# Substitutions in an antibody Fv against a DUF1902 domain-containing protein

The target was a bacterial DUF1902 domain-containing protein: MGKKAEIRLDILIKKEEDYFLAHCLQFDIVTTADTLEEVRKDIINLCRAHIEFSHEHDNLDYLFSPAPKEVWAEYLAMSKKEDCDVENTSFNDSPRMNPFTAQEVYCYA

The starting Fv, numbered sequentially along each chain, was: VH: QVQLVESGGGVVQPGRSLRLSCASSGFTFSLFGIHWVRQPPGKGLEWVAFIQFSGRKKYYSDSVKGRFTISRDNSKNTVYLQMNSLRAEDTALYYCARALELSPRRLPTDYWGQGTLVTVSS VL: EIVLTQSPSSLSASVQDRVTITCRASQVINKQLAWFQQKPGKAPKLLIYAASNLQSGVPSRFRGSGSGTDFTLTISSLQPEDFATYYCQQGYSSRLTFGGGTKVDIK

Modelled complex:
Amino acid sequence: MGKKAEIRLDILIKKEEDYFLAHCLQFDIVTTADTLEEVRKDIINLCRAHIEFSHEHDNLDYLFSPAPKEVWAEYLAMSKKEDCDVENTSFNDSPRMNPFTAQEVYCYA
Amino acid sequence: QVQLVESGGGVVQPGRSLRLSCASSGFTFSLFGIHWVRQPPGKGLEWVAFIQFSGRKKYYSDSVKGRFTISRDNSKNTVYLQMNSLRAEDTALYYCARALELSPRRLPTDYWGQGTLVTVSS
Amino acid sequence: EIVLTQSPSSLSASVQDRVTITCRASQVINKQLAWFQQKPGKAPKLLIYAASNLQSGVPSRFRGSGSGTDFTLTISSLQPEDFATYYCQQGYSSRLTFGGGTKVDIK
Repeated sequence: MGKKAEIRLDILIKKEEDYFLAHCLQFDIVTTADTLEEVRKDIINLCRAHIEFSHEHDNLDYLFSPAPKEVWAEYLAMSKKEDCDVENTSFNDSPRMNPFTAQEVYCYA
Repeated sequence: QVQLVESGGGVVQPGRSLRLSCASSGFTFSLFGIHWVRQPPGKGLEWVAFIQFSGRKKYYSDSVKGRFTISRDNSKNTVYLQMNSLRAEDTALYYCARALELSPRRLPTDYWGQGTLVTVSS
Repeated sequence: EIVLTQSPSSLSASVQDRVTITCRASQVINKQLAWFQQKPGKAPKLLIYAASNLQSGVPSRFRGSGSGTDFTLTISSLQPEDFATYYCQQGYSSRLTFGGGTKVDIK
């Protein structure tokens, strides 16, 4: 049986003054939370929800709405810095949904 | 298939309280937000409250803020609306509706229940 | 609060007519507008999301257009099952708002 294609996600995480911000670049999804642990969990769950929604409504054009070029440039620059954390995780929640990987980049400000 | 079922409506006197429930199935409940939307008889749709998938962010219309509390129990796939200090103008059919809150691209309320009627009268 | 102004508030039309309903937002909401159909005694049914995306199972005679502040729902050839009330909804903020509704009656 054919499997759904794997989705590669790139996630930029930044510490703001009072909160953490996470931005998924392929989906252009932004969320914030008080802790790094919360924002990392939240952004992954929002990506899961977005994939689930897209399958329910059969609309791939809505699924992939990439973030602005400025955000991609910032992500790429930060991903190359030696003092930034880069973490890769794979998710295969169900054969009926796309498996995905997420590369998360976080640098201290 | 996605399903939402409201319950807990009834006839109550002004100043009393009711608790509405929205039981959900057919989707990964813990990933989606839920809105409450009400419709007075013969009138249009009025947003009441929203709870984020995580339960950490909650929003209320000005007409209910301070009187209504939205909450969720992800282990029971259920959202609640605690309605205190009810007024005659709260009389309406109350719907729950699923939403995916994505910033900056927010999604509409794609699936709705059939509603539960709340009547506030002396 | 983002106010949505729907017009007209009601209209009468015949089967096969082209019907146009407008919704104007009090501020820019990009494409974060949805259209719903509601029949008496039923919950609202999603027709159009993100201004122009047709929900699965909705007939192609329904079309949404617009961006920014001005949005239109068009029914290209009205059918008997299309007599209902139509609402626009903005999803630009977590605080949803709805238009006042447009009742479409048979002429």

All structures and changes in binding were computed, not measured.

## Heavy CDR3 and its surroundings

The first variant put serine in place of heavy Arg105, and the predicted result was a loss of binding relative to the start. The arginine had hydrogen-bonded to target His50 and the Phe27 backbone while resting against target Ser65. Serine kept no lasting contact, probably because it was too short.

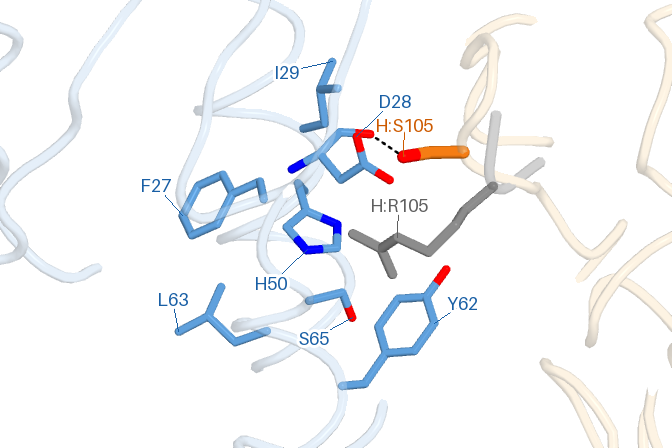
Serine (orange) in place of heavy Arg105 (gray), with target residues including Phe27, His50 and Ser65 (blue). Each close-up shows one of several predicted models, with close polar atoms joined by dashes; the text goes by what most predictions agree on, which may be fewer bonds.

Isoleucine in place of heavy Ser103 weakened predicted binding. Both residues made the same backbone-to-backbone hydrogen bond with Val30 on a target strand, so the contacts did not explain the loss.

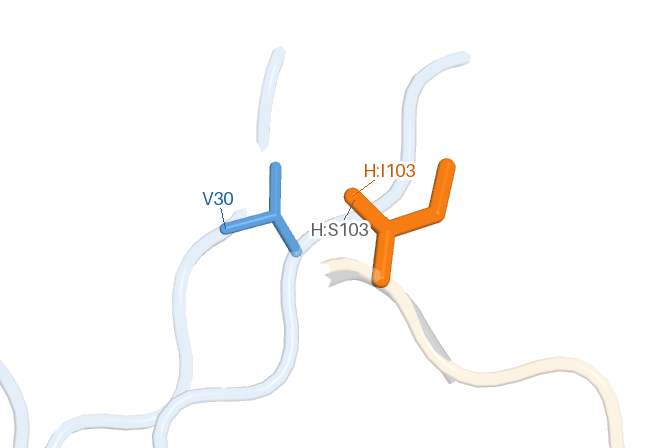
Isoleucine in place of heavy Ser103, with target Val30.

Introducing glutamine in place of heavy Leu107, arginine in place of heavy Tyr111 and isoleucine in place of light Tyr49 sharply lowered computed binding. The leucine had lain against target Phe53 and the heavy tyrosine against target His57, while the light tyrosine had met target Tyr62 and hydrogen-bonded to Asn59. The variant could not be placed reliably on the target, and no single substitution could be blamed.

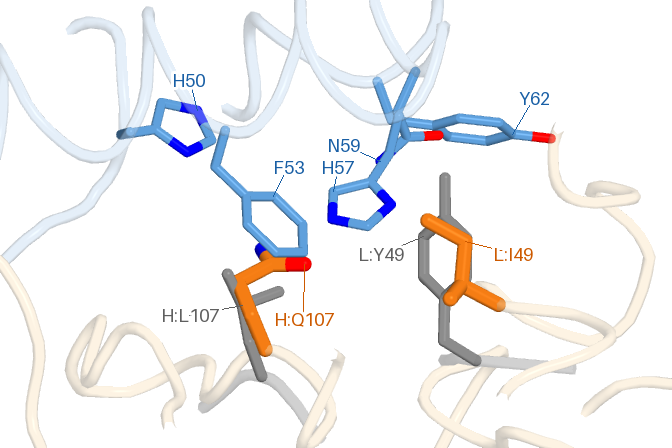
Isoleucine in place of light Tyr49 and glutamine in place of heavy Leu107, with target Phe53, Asn59 and Tyr62.

## Heavy CDR1 and the target's helical face

Isoleucine in place of heavy Thr28 was a large predicted setback. Threonine had hydrogen-bonded to target Glu52 through both backbone and side chain. Isoleucine only grazed that glutamate, and heavy Phe32 lost its contact with target Ala49. A hydroxyl suits a carboxylate, and this one may also have held the loop in position.

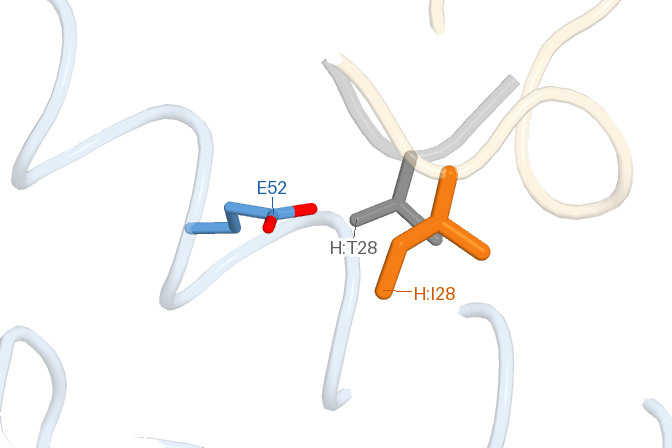
Isoleucine in place of heavy Thr28, with target Glu52.

With histidine in place of heavy Leu31, modelled binding fell far below that of the start. Leucine had nestled against target Asn45, Arg48 and Ala49, whereas the variant had no dependable binding position. A polar ring may fit poorly on a surface offering an alanine methyl and an arginine's hydrocarbon stem.

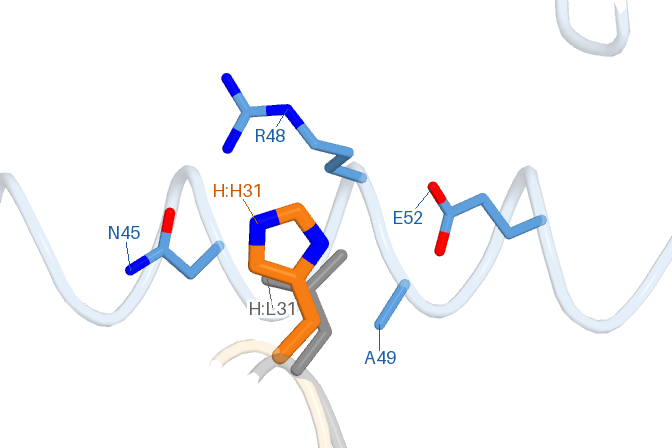
Histidine in place of heavy Leu31, with target Asn45, Arg48 and Ala49.

Isoleucine in place of heavy Phe27, leucine in place of heavy Asp110 and valine in place of light Tyr49 together greatly weakened predicted binding. The phenylalanine had only brushed target Glu52 and Glu56. The aspartate had contacted target Phe53 and hydrogen-bonded to His57, though it sat near the like charge of target Glu56. Any relief of that repulsion was perhaps outweighed by removing the hydrogen-bond partners of target His57 and Asn59, but the new complex was too uncertain to tell.

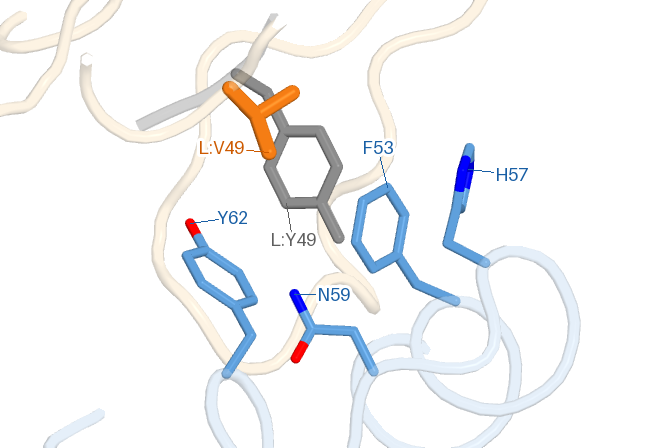
Valine in place of light Tyr49, overlaid on the earlier pose, with target Asn59 and Tyr62.

## The edges and centre of the heavy-chain site

Introducing proline in place of heavy Ser54, methionine in place of heavy Pro104 and alanine in place of heavy Tyr111 lowered expected binding steeply. The serine had skimmed target Asp42, the original proline had leaned on target Asp28, and the tyrosine on target His57. No trustworthy arrangement emerged. Adding or removing proline can reshape a loop, but these effects could not be separated.

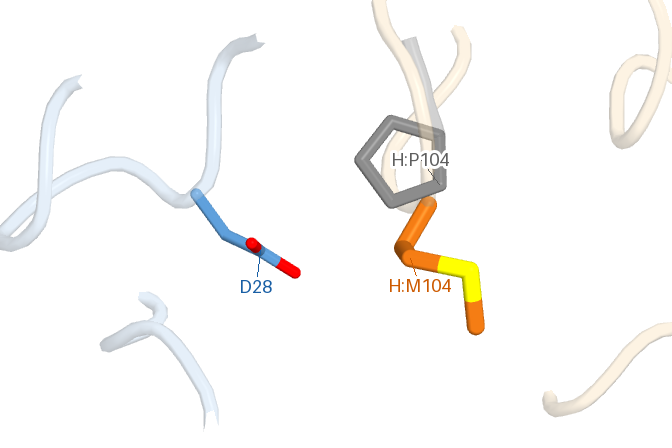
Methionine in place of heavy Pro104, with target Asp28.

Glutamate in place of heavy Tyr111, on its own, was a major computed setback. The new contacts could not be established, but the substitution removed the ring beside target His57 and added negative charge near target Glu56. The earlier variants with arginine or alanine here were also consistent with a need for the ring.

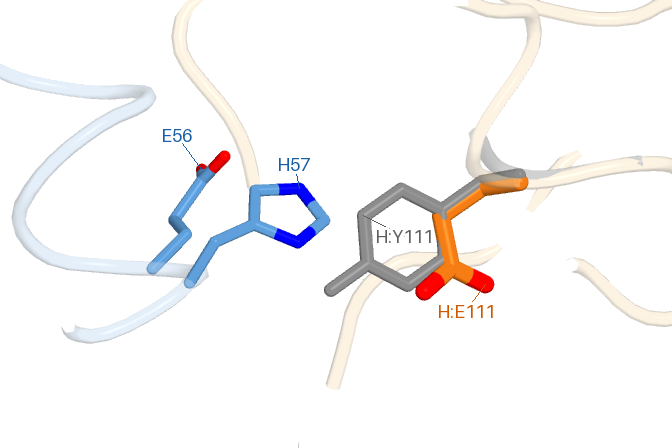
Glutamate in place of heavy Tyr111, overlaid on the earlier pose, with target Glu56 and His57.

For asparagine in place of heavy Arg56, the prediction was a large loss of binding. This CDR2 arginine had lain along target Glu38 and formed a salt bridge with Asp42. The variant found no convincing fit, plausibly because a short, neutral amide could not complement that acidic patch.

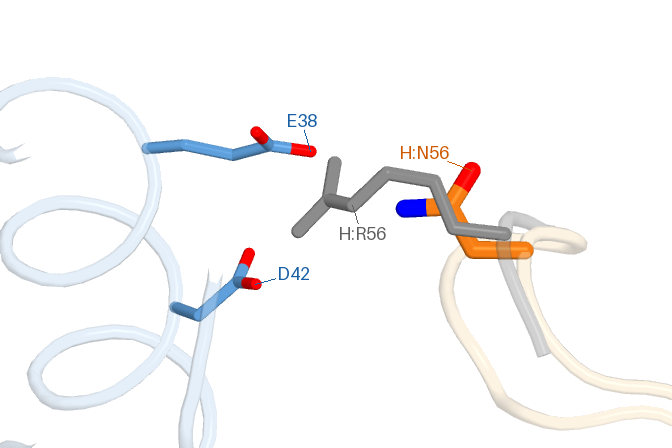
Asparagine in place of heavy Arg56, with target Glu38 and Asp42.

Tyrosine in place of heavy Leu31, serine in place of heavy Arg98 and valine in place of heavy Leu102 severely weakened modelled binding. Besides altering the contact around target Ala49, this removed a salt-bridge partner for target Glu56 and shortened a side chain that had reached target Ile29, Leu46 and His50. The placement was unreliable, and any of these changes could have contributed.

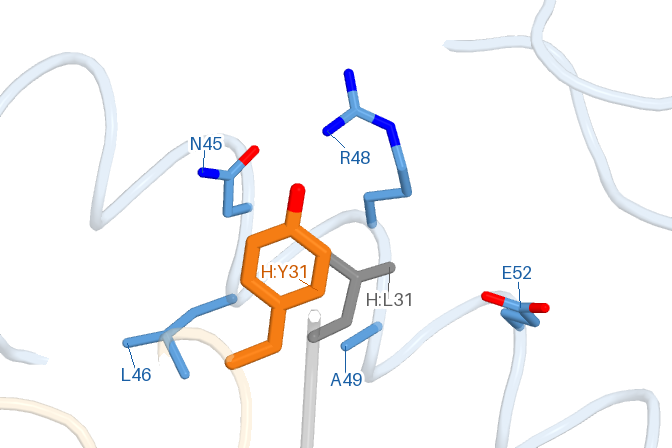
Tyrosine in place of heavy Leu31, with target Asn45, Arg48 and Ala49.

## The light chain and the heavy loops

Introducing tyrosine in place of light Ser94 raised predicted binding. Neither residue at this CDR3 position held a steady contact with the target, so the contacts left the gain unexplained. This variant replaced the start as the best design so far.

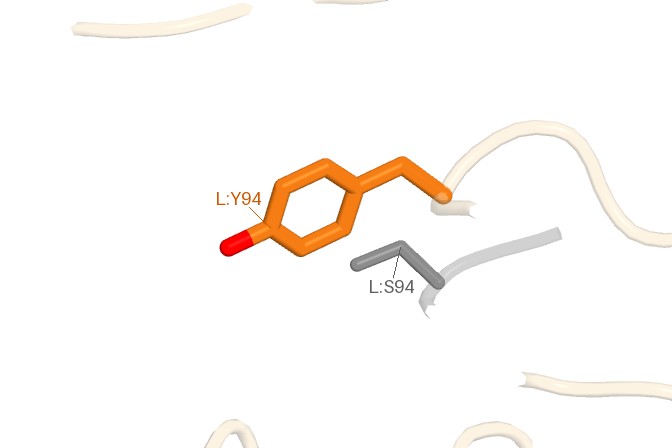
Tyrosine in place of light Ser94, with no target residue near enough to draw.

On that background, aspartate in place of heavy Glu101 was a large setback in the prediction. Both residues merely grazed target Leu46. Nearby, heavy Pro104 gained contact with target Asp28, and heavy Arg105 with target Tyr62 and Ser65. The shorter side chain may have shifted the loop, but these added contacts did not account for the loss.

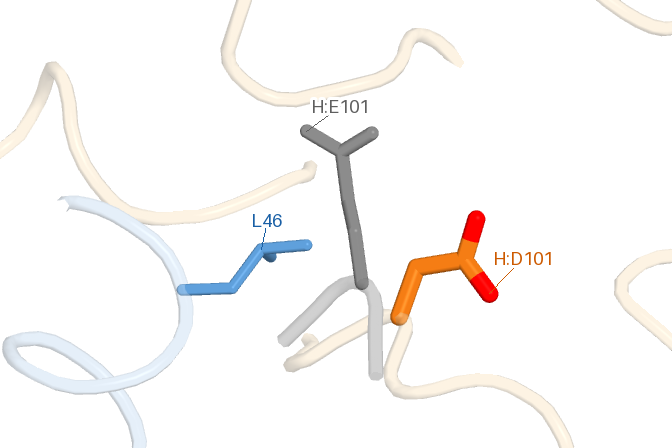
Aspartate in place of heavy Glu101, with target Leu46.

With histidine in place of light Tyr49, computed binding dropped far below the best design so far. In that design the framework tyrosine only skimmed target Tyr62, and histidine made similarly faint contact with target Asn59. Heavy Leu102 lost target Leu46, heavy Leu100 gained target His50, and heavy Asp110 settled against target Phe53, near the like-charged Glu56. The harm may have been indirect, although every variant replacing this tyrosine fared poorly.

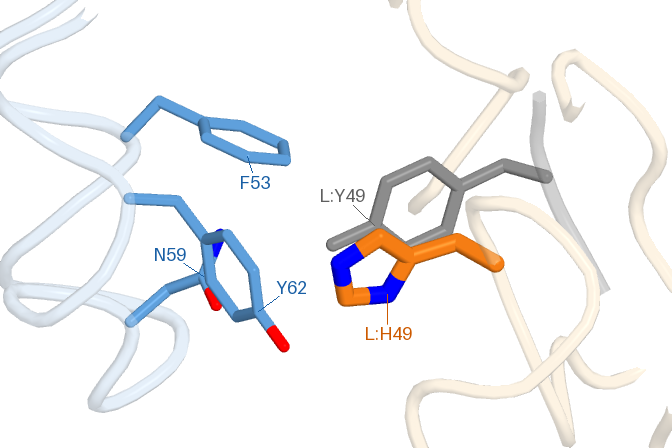
Histidine in place of light Tyr49, with target Phe53, Asn59 and Tyr62.

Asparagine in place of heavy Leu31 greatly weakened predicted binding. It still met target Asn45, Arg48 and Ala49, while heavy Asp110 gained contacts with target Phe53 and His57 and approached Glu56. Alongside the histidine and tyrosine variants, this suggested that filling the spot was not enough and that leucine's aliphatic character mattered.

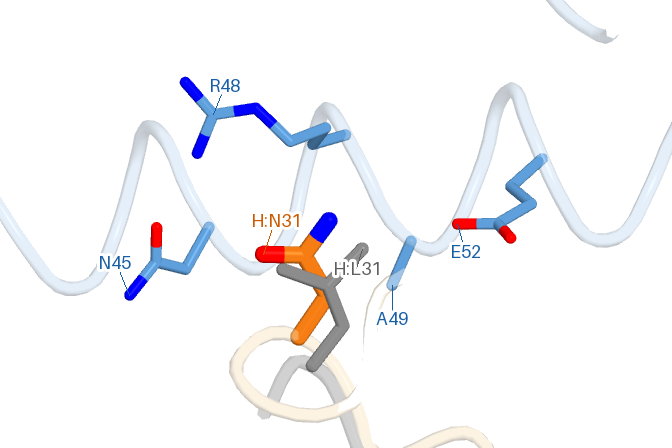
Asparagine in place of heavy Leu31, with target Asn45, Arg48 and Ala49.

Introducing asparagine in place of light Ser93 raised modelled binding. Neither residue engaged the target steadily, but heavy CDR3 changed its grip. The backbone hydrogen bond to target Val30 passed from heavy Ser103 to Leu102, and heavy Arg106 came against target Asp28 and bonded to its backbone. Heavy Leu102 lost target Leu46, and heavy Arg105 lost its bond to target Phe27. This shift along the strand may have underlain the gain, and the substitution was carried forward with light Tyr94.

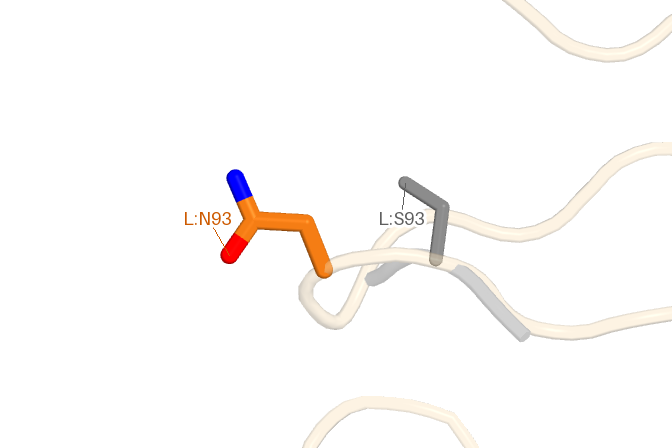
Asparagine in place of light Ser93, with the old binder overlaid on the new pose and no target residue near enough to draw.

Arginine in place of heavy Ser30, serine in place of heavy Gln52 and leucine in place of heavy Pro108 together gave a predicted improvement and were kept. None of the old residues had made lasting target contact. The arginine hydrogen-bonded to target Asn45 despite the nearby positive charge of Arg48, the leucine lay against target Phe53, and the serine stayed unengaged. Heavy Arg106 lost its close packing with target Asp28. Either new contact could have helped, but no variant isolated them.

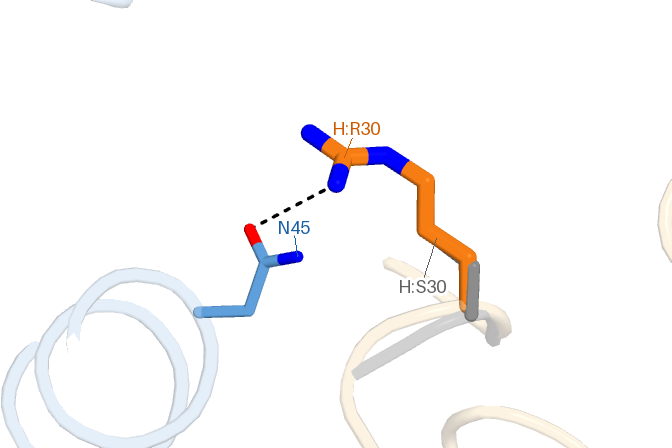
Arginine in place of heavy Ser30, with target Asn45.

## The whole interface

That last variant was the best overall, with a confidently modelled interface and far better predicted binding than the start. It carried heavy Arg30, Ser52 and Leu108 with light Asn93 and Tyr94: VH: QVQLVESGGGVVQPGRSLRLSCASSGFTFRLFGIHWVRQPPGKGLEWVAFISFSGRKKYYSDSVKGRFTISRDNSKNTVYLQMNSLRAEDTALYYCARALELSPRRLLTDYWGQGTLVTVSS VL: EIVLTQSPSSLSASVQDRVTITCRASQVINKQLAWFQQKPGKAPKLLIYAASNLQSGVPSRFRGSGSGTDFTLTISSLQPEDFATYYCQQGYNYRLTFGGGTKVDIK

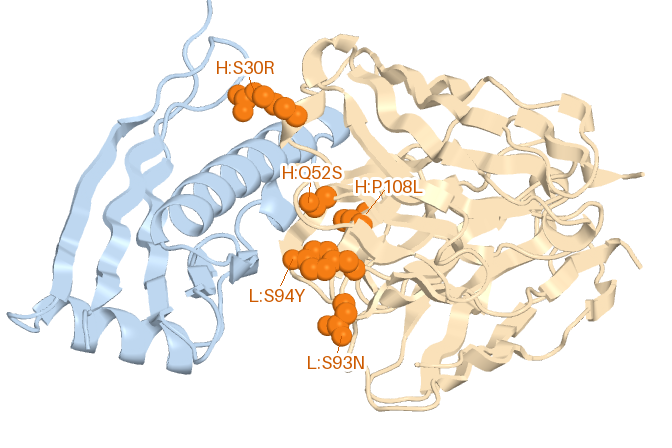
The final complex, with the target pale blue, the binder pale orange and the changed side chains as orange spheres.

The predictions favored a nonpolar centre over the target's helical face: heavy Leu31, Phe32 and Leu100 around target Ala49, heavy Phe53 against target Leu46, and possibly heavy Leu108 on target Phe53. Around it, the target's acids were matched by a hydroxyl at heavy Thr28 for Glu52, and by heavy Arg56 for Glu38 and Asp42, heavy Arg98 for Glu56 and heavy Arg106 for Asp28. Heavy Tyr111 and light Tyr49 supplied rings beside target His57 and Tyr62, while the heavy CDR3 backbone paired with target Val30. Several of these roles rested on modelled contacts alone.

The predictions disfavored polar replacements for heavy Leu31, a nonpolar one for heavy Thr28, shortening the contacting arginines and replacing either interface tyrosine. Even a conservative change at heavy Glu101 was costly. They favored keeping the established side chains and varying positions that had no steady target contact, including those in light CDR3.